# Changing a nanobody against a DUF1987 domain-containing protein

The target is a DUF1987 domain-containing protein: MNPLSIKGTEDMPEVIMDKENGIFKVSGNSFSDDPISTFKPIFDWVDEYIKAPNSETVLEIKMNYMNTASSKQITELLMRFKKAEAASNVLVKWHYDKMDDDMKFDGETLKAVVQMNFDLLEY

The starting nanobody, numbered sequentially along its chain: QVQLVESGGALVQPGGSLRLSCAASGFAVSLYTMRWYRQAPGKEREWVAGMTADEDVISYEDSVKGRFTISRDDARNTVYLQMNSLKPEDTAVYYCNVNIGRNYWGQGTQVTVSS

The predicted pose of the binder on its target:
């Protein structure tokens, strides 16, 4: 399965999805007014991954900024990874800056909703 | 308090069948992904089968596909593993598993396939 690598910009997140090396990371900024198009290649990749996932799947989320529409897409991403739970130990690592109360709150809210193994990690 | 209790393990001849049960308490099996693992002596625990809460994903390890079936009885809060066409390599302790913030395991039930 080929890795997915998307370089980040000020408006779009950096994405690394690499089954062979066990790297599943979304980071940076998401301000796009069309986040559905931004996230579609990621969803397509994850939909293939969950058919035969690694025994361990650690998804790292480290966002500096995201708008409400992007936040919905991150939630959808987590829900797609959750489907890997049939065959994989899935862990979400949500990284937030200690000075970013909004990102901490978003992480706490999402942890309560998704019912996944979910670590909130301050940096 | 989350608890899982496996039962139904036995000694059977090759080609035989068994149904394992996993009685759950402290949570509803219908709300979480449920899995079966097995561990042969001297080996690491390996995944066997899994079922998501809404049953939209049911998955099996390749060596058990077509022989094993995971199922669930929500009224009894119990998960099953129907094992058909058993082979000596299926000999192991079988565990059920749920992840609710962390992984929970039962004590396991021994399946031995031997002539």
């Amino acid at each position: 399965m080929n890795p997915l690598s998307i370089k980040g910009t000020e408006d779009m997140p950096e994405v690394i999805m690499d089954k062979e090396n066990g790297i599943f990371k979304v980071s940076g900024n998401s301000f796009s007014d069309d986040p559905i198009s931004t996230f579609k290649p990621i969803f397509d990749w994850v939909d293939e991954y969950i058919k035969a996932p690694n025994s361990e799947t650690v998804l790292e989320i480290k966002m500096n900024y995201m708008n409400t529409a992007s936040s919905k897409q991150i939630t959808e991403l987590l829900m797609r990874f959750k489907k890997a739970e049939a065959a994989s130990n899935v862990l979400v690592k949500w990284h937030y800056d200690k000075m970013d109360d909004d990102m901490k709150f978003d992480g706490e809210t999402l942890k309560a909703v998704v019912q996944m193994n979910f670590d909130l990690l301050e940096y | 308090q989350v608890q899982l209790v496996e039962s139904g393990g036995a000694l059977v001849q090759p080609g035989g069948s068994l149904r394992l049960s996993c009685a759950a308490s402290g949570f509803a099996v219908s709300l979480y992904t449920m899995r079966w693992y097995r561990q042969a002596p001297g080996k690491e625990r390996e995944w066997v089968a899994g079922m998501t809460a809404d049953e939209d994903v049911i998955s099996y390890e390749d060596s058990v596909k077509g022989r094993f079936t995971i199922s669930r009885d929500d009224a009894r809060n119990t998960v099953y593993l129907q094992m058909n066409s058993l082979k000596p390599e299926d000999t192991a302790v079988y565990y059920c598993n749920v992840n609710i913030g962390r992984n929970y395991w039962g004590q396991g039930t021994q399946v031995t396939v031997s002539s």

Every structure and binding outcome here is computed by a prediction model rather than measured.

## Valine in place of Asn99, glutamine in place of Asn103

Is this pair of changes in the binder's CDR3 loop a predicted improvement or a regression? A large improvement, and the variant becomes the working design.

The asparagines only graze the target. Val99 now rests against target Glu85 and Gln103 hydrogen-bonds to target Asn89, while binder Gly101 gains a backbone hydrogen bond with target Gln115. The changes arrive together, so neither takes sole credit.

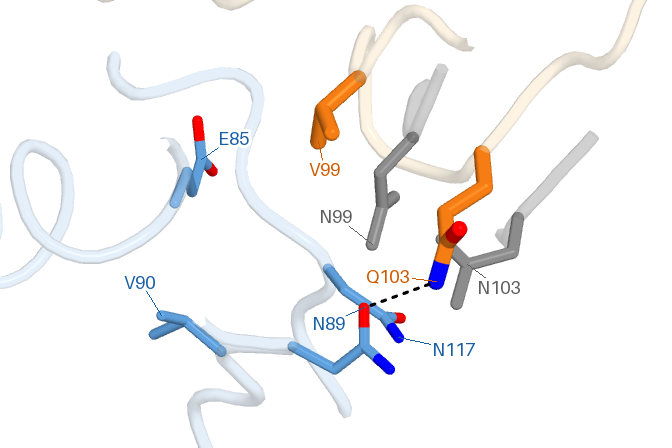
Val99 and Gln103 near target Glu85, Asn89 and Asn117, with old side chains gray, new ones orange and target residues blue. These views use one predicted model apiece and draw its polar contacts as dashes; a bond that most other predictions lack is treated as absent in the text.

## Isoleucine in place of Thr33

Where does this CDR1 variant stand in predicted binding? Far behind the working design.

Thr33 hydrogen-bonds to target Glu85. Isoleucine touches target Lys82, Glu85 and Ala86 but has no hydroxyl, and covering a carboxylate while removing its partner is probably costly.

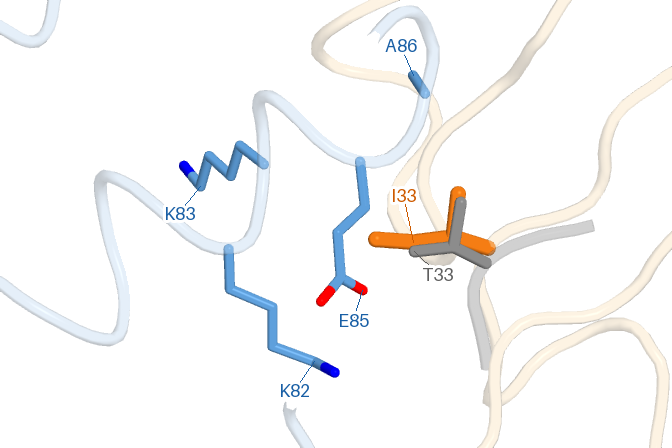
Isoleucine in place of Thr33, beside target Lys82, Glu85 and Ala86.

## Tyrosine in place of Ile100, leucine in place of Gln103

Is this CDR3 variant expected to bind more tightly? No, less tightly.

Tyrosine, like isoleucine, only brushes target Gln115, and leucine cannot keep glutamine's hydrogen bond to target Asn89. That loss may outweigh contacts gained elsewhere, though either change could be responsible.

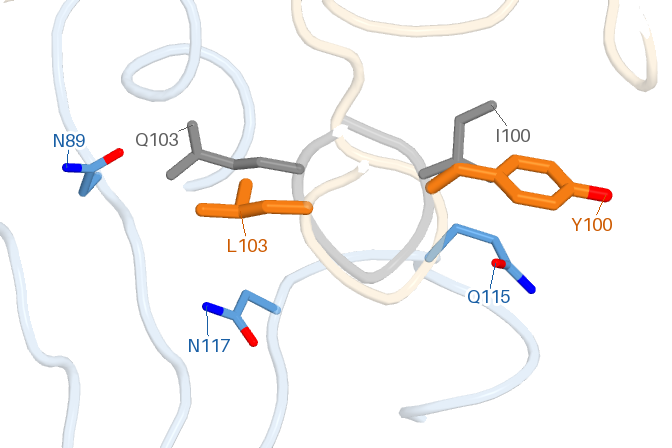
The changes to Tyr100 and Leu103, with target Asn89, Gln115 and Asn117.

## Leucine in place of Val99

Does a longer side chain here disrupt the modelled association? Yes, it weakens it.

Leucine still lies against target Glu85, but binder Gly101 and Gln103 lose their hydrogen bonds to target Gln115 and Asn89. The extra bulk may nudge CDR3 out of position.

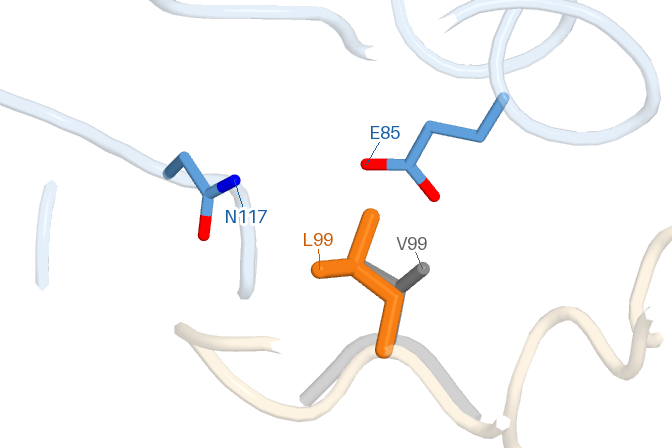
Leucine in place of Val99, near target Glu85 and Asn117.

## Glutamate in place of Arg35

Is this CDR1 variant predicted to be the better binder? No, far worse.

Arg35 hydrogen-bonds to target Asn89 and the backbone of target Glu85 and Ser88. With glutamate, the model cannot place the binder reliably, plausibly because a carboxylate cannot donate hydrogen bonds as arginine does.

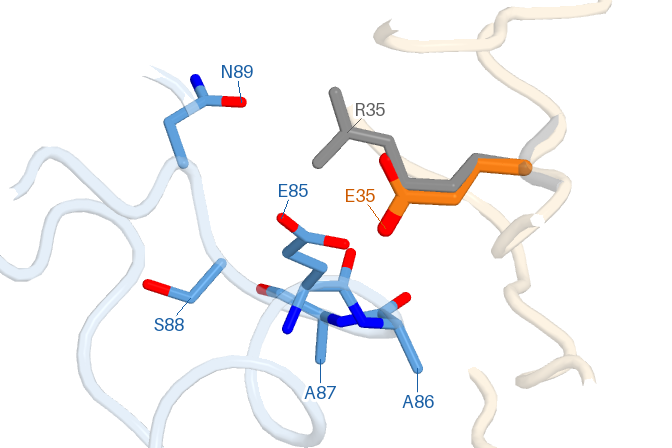
Glutamate in place of Arg35, laid onto the earlier pose beside target Glu85, Ser88 and Asn89.

## Threonine in place of Val57

Is this CDR2 change predicted to be beneficial, detrimental or neutral? Strongly detrimental.

Val57 lightly touches target Ile50, Lys83 and Ala86, whereas threonine settles against Ala86. A hydroxyl may suit these largely nonpolar surroundings poorly, but the contacts do not explain so large a drop.

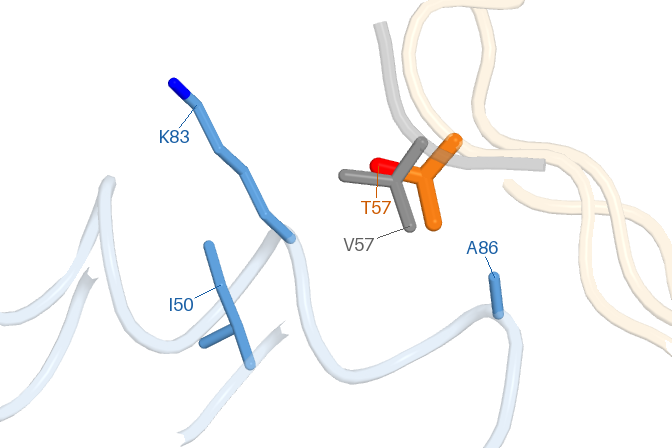
Threonine in place of Val57, near target Ile50, Lys83 and Ala86.

## Arginine in place of Gly50

Does computed binding improve or regress with this CDR2 change? It regresses sharply.

Gly50 sits just within reach of target Ala86, and the arginine variant has no dependable docking arrangement. There is probably too little room for a long, charged side chain.

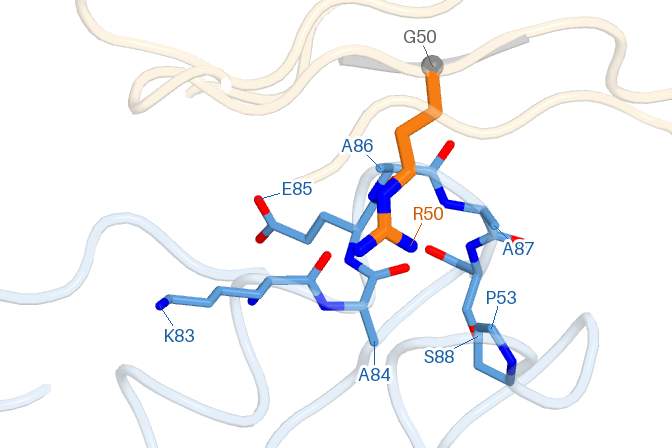
Arginine in place of Gly50, laid onto the earlier pose near target Lys83, Glu85 and Ala86.

## Aspartate in place of Arg35

Where does the prediction put this variant relative to the working design? Far behind.

Arginine's bonds to target Glu85, Ser88 and Asn89 give way to an uncertain complex. Both acids fare badly, which suggests that this position needs arginine's donors, reach or positive charge.

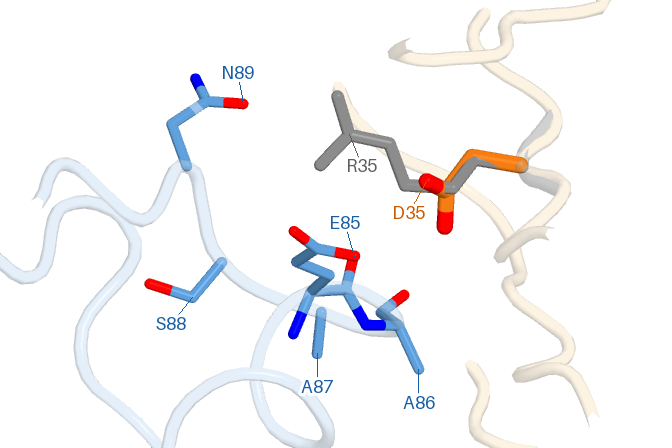
Aspartate in place of Arg35, laid onto the earlier pose beside target Glu85, Ser88 and Asn89.

## Tryptophan in place of Thr52

Does this CDR2 variant bind more tightly in the model? No, much less tightly.

Thr52 lies against target Lys83, while tryptophan leaves the binder's placement unresolved. Its double ring may not fit where the compact threonine does.

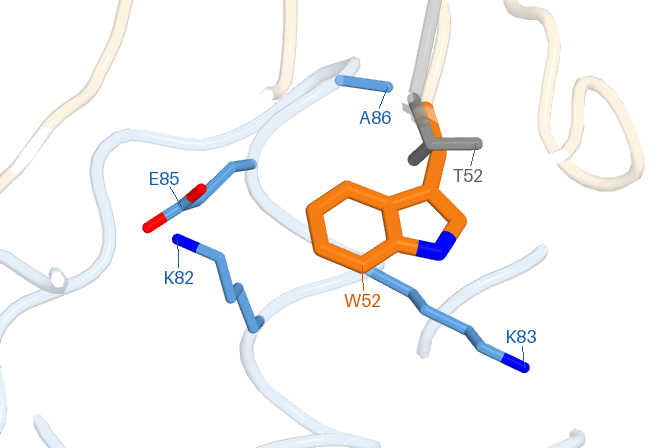
Tryptophan in place of Thr52, with target Lys82, Lys83 and Ala86.

## Methionine in place of Gly101, tyrosine in place of Gln103

Do these CDR3 changes disrupt the predicted association? Yes, severely.

Methionine touches target Lys111 and Gln115 but lacks glycine's backbone hydrogen bonds with target Gln115 and Asn117. Tyrosine bonds to target Asn89, as glutamine does, and also to Asn117. The lost backbone pairing is a plausible cause, although this variant does not isolate it.

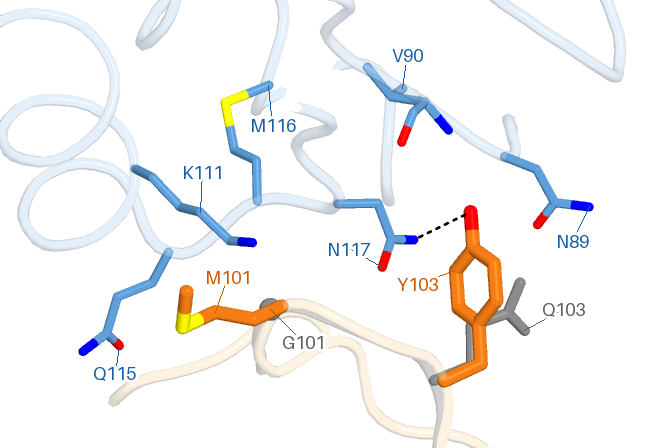
The changes to Met101 and Tyr103, with target Asn89, Lys111, Gln115 and Asn117.

## Tyrosine in place of Thr33, leucine in place of Gly50

Should we expect a better binder from this pair? No, the prediction is far worse.

Thr33 bonds to target Glu85, and both original residues lie near target Ala86. Enlarging them yields no trustworthy complex, perhaps through crowding at either position.

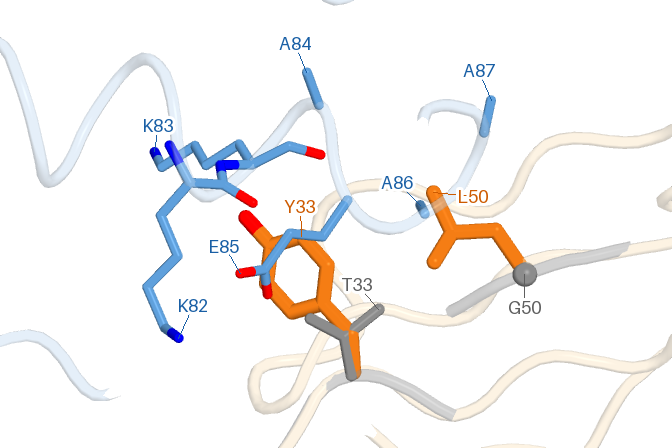
The changes to Tyr33 and Leu50, laid onto the earlier pose near target Glu85 and Ala86.

## Asparagine in place of Thr33

Would the model call this change beneficial, detrimental or neutral? Beneficial, and Asn33 joins Val99 and Gln103 in the working design.

Asparagine keeps threonine's hydrogen bond to target Glu85 and adds one to the backbone of target Lys82. Its amide seems well suited to bridging these polar groups, which isoleucine cannot do. Binder Val99 also gains contact with target Met116.

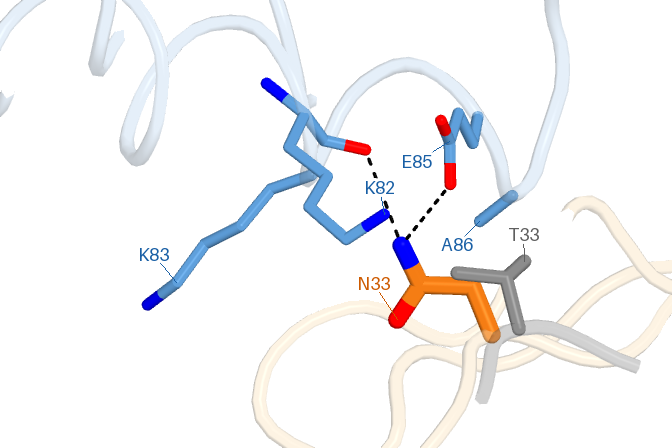
Asparagine in place of Thr33, beside target Lys82 and Glu85.

## Arginine in place of Gly101

Is this change an improvement or a regression in modelled binding? A regression.

Arginine lies along target Gln115 but gives up glycine's backbone bond to it, and binder Val99 loses contact with target Met116. The new side-chain contact apparently does not repay those losses.

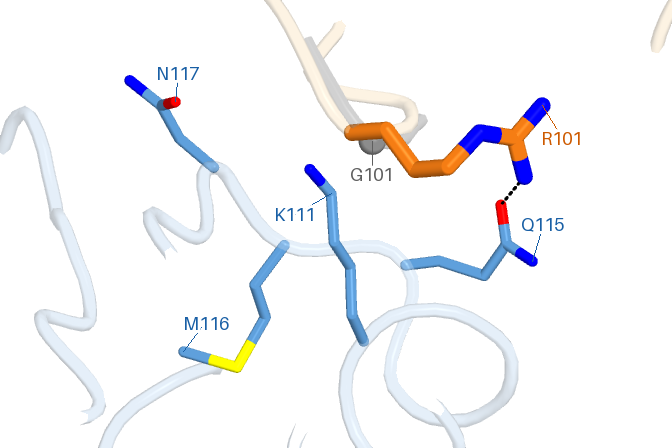
Arginine in place of Gly101, near target Lys111, Gln115 and Met116.

## Lysine in place of Asn33, tyrosine in place of Gln103

Does predicted binding move ahead, fall behind or stay level? It falls far behind.

Asn33 bonds to target Lys82 and Glu85, and Gln103 to target Asn89. Lysine might seem a natural partner for Glu85, but the modelled complex is too uncertain to show new contacts, and either change could be at fault.

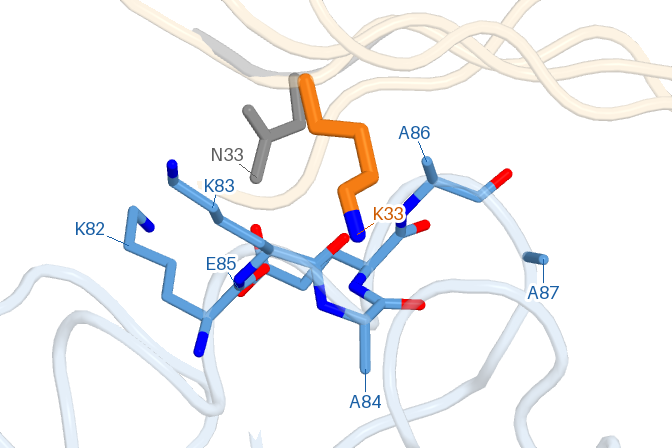
Lysine in place of Asn33, laid onto the earlier pose near target Lys82 and Glu85.

## Histidine in place of Asn33, phenylalanine in place of Gly50

Is tighter binding predicted with these rings? No, much weaker binding.

The small originals face the target helix carrying Lys82, Glu85 and Ala86. The variant finds no convincing fit, again suggesting limited space at one or both positions.

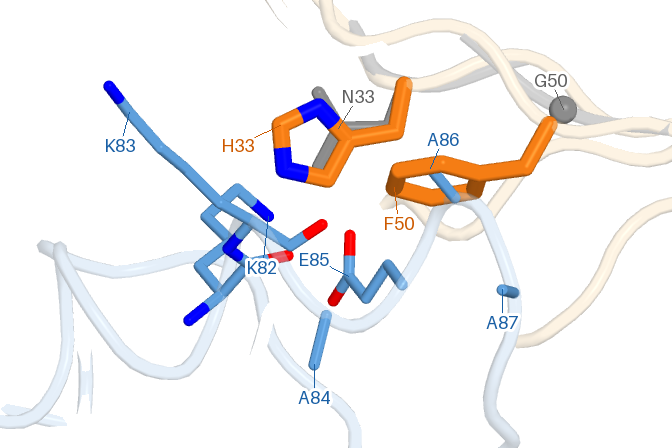
The changes to His33 and Phe50, laid onto the earlier pose near target Lys82, Glu85 and Ala86.

## Tryptophan in place of Gly101

Does this change disrupt the computed association? No, it promotes it, and Trp101 enters the working design.

Here glycine offers only a backbone bond with target Gln115. Tryptophan keeps it, pairs with the backbone of target Asn117, bonds to the backbone of target Lys111, and spreads across target Lys111, Ala112 and Gln115. Unlike methionine and arginine, it adds surface while preserving backbone pairing, which may explain the difference. Binder Tyr32 and Val57 also settle against target Gln115 and Ile50, respectively.

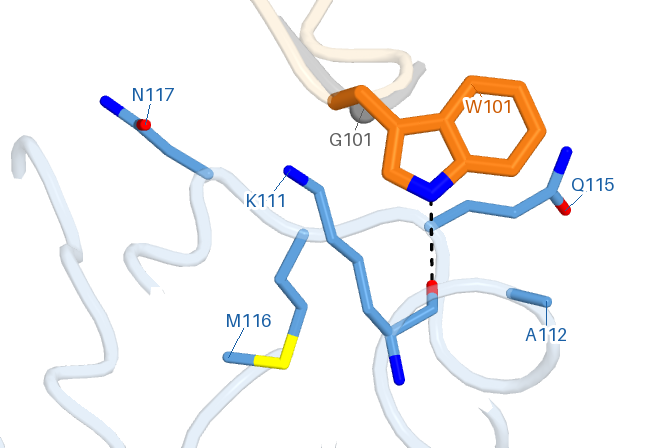
Tryptophan in place of Gly101, with target Lys111, Ala112, Gln115 and Asn117.

## Valine in place of Tyr32

Is this CDR1 variant predicted to bind better? No, about the same, so Tyr32 stays.

Tyrosine touches and hydrogen-bonds to target Gln115, whereas valine makes no consistent contact. Binder Tyr37 and Trp101 also lose bonds to target Asn89 and Asn117. The contacts do not explain why these losses are tolerated.

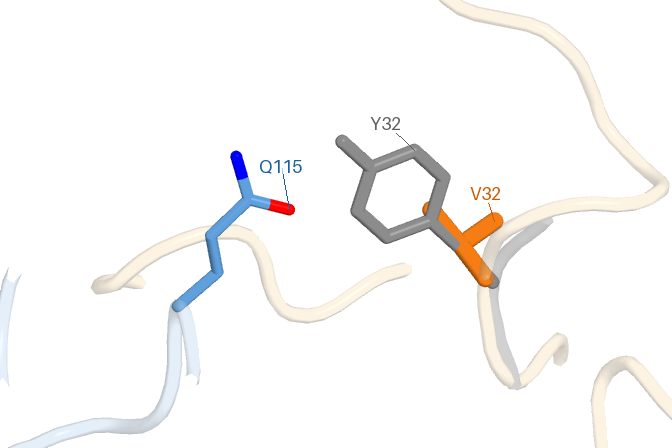
Valine in place of Tyr32, near target Gln115.

## Phenylalanine in place of Ile100

Is the predicted effect of this CDR3 change beneficial, detrimental or neutral? Highly detrimental.

Both side chains merely skim the target around Gln115. However, binder Tyr32 loses its hold on Gln115, and binder Tyr37 its bond to target Asn89, so the ring may act indirectly by shifting the loop.

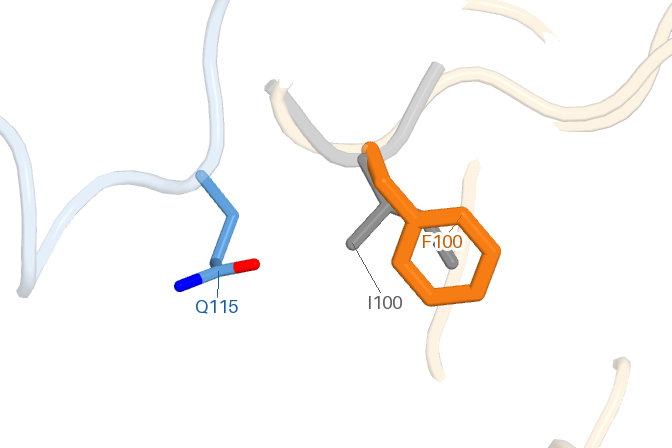
Phenylalanine in place of Ile100, near target Gln115.

## The design with Asn33, Val99, Trp101 and Gln103

The best design overall carries these four changes and is predicted to bind far better than the start, with a confidently modelled interface.

Its sequence: QVQLVESGGALVQPGGSLRLSCAASGFAVSLYNMRWYRQAPGKEREWVAGMTADEDVISYEDSVKGRFTISRDDARNTVYLQMNSLKPEDTAVYYCNVVIWRQYWGQGTQVTVSS

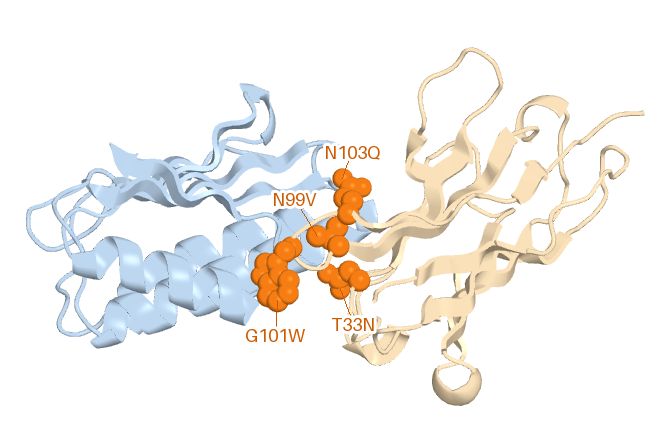
The whole final complex, with the target pale blue, the binder pale orange and the changed side chains as orange spheres.

What, then, does this target want from a binder? Along target Lys82 to Asn89, the predictions favor well-placed hydrogen bonds from a compact amide at binder position 33 and arginine at 35. Glutamine at 103 and a small, branched valine at 99 are favored as a pair. In the binder's framework, Tyr37 bonds to target Asn89 and Trp47 covers target Ala86 and Ala87, while CDR2's Asp54 and Asp56 form salt bridges with target Lys83, though no variant tests these four.

Along target Lys111 to Asn117, the predictions favor tryptophan at binder position 101, which combines broad contact with backbone pairing. Elsewhere on the binder, they favor keeping Gly50, Thr52, Val57 and Ile100, while position 32 tolerates valine. They disfavor acids at 35, bulk at 50 or 52, isoleucine at 33, a hydroxyl at 57, aromatic rings at 100, and CDR3 changes that sacrifice the backbone bond with target Gln115.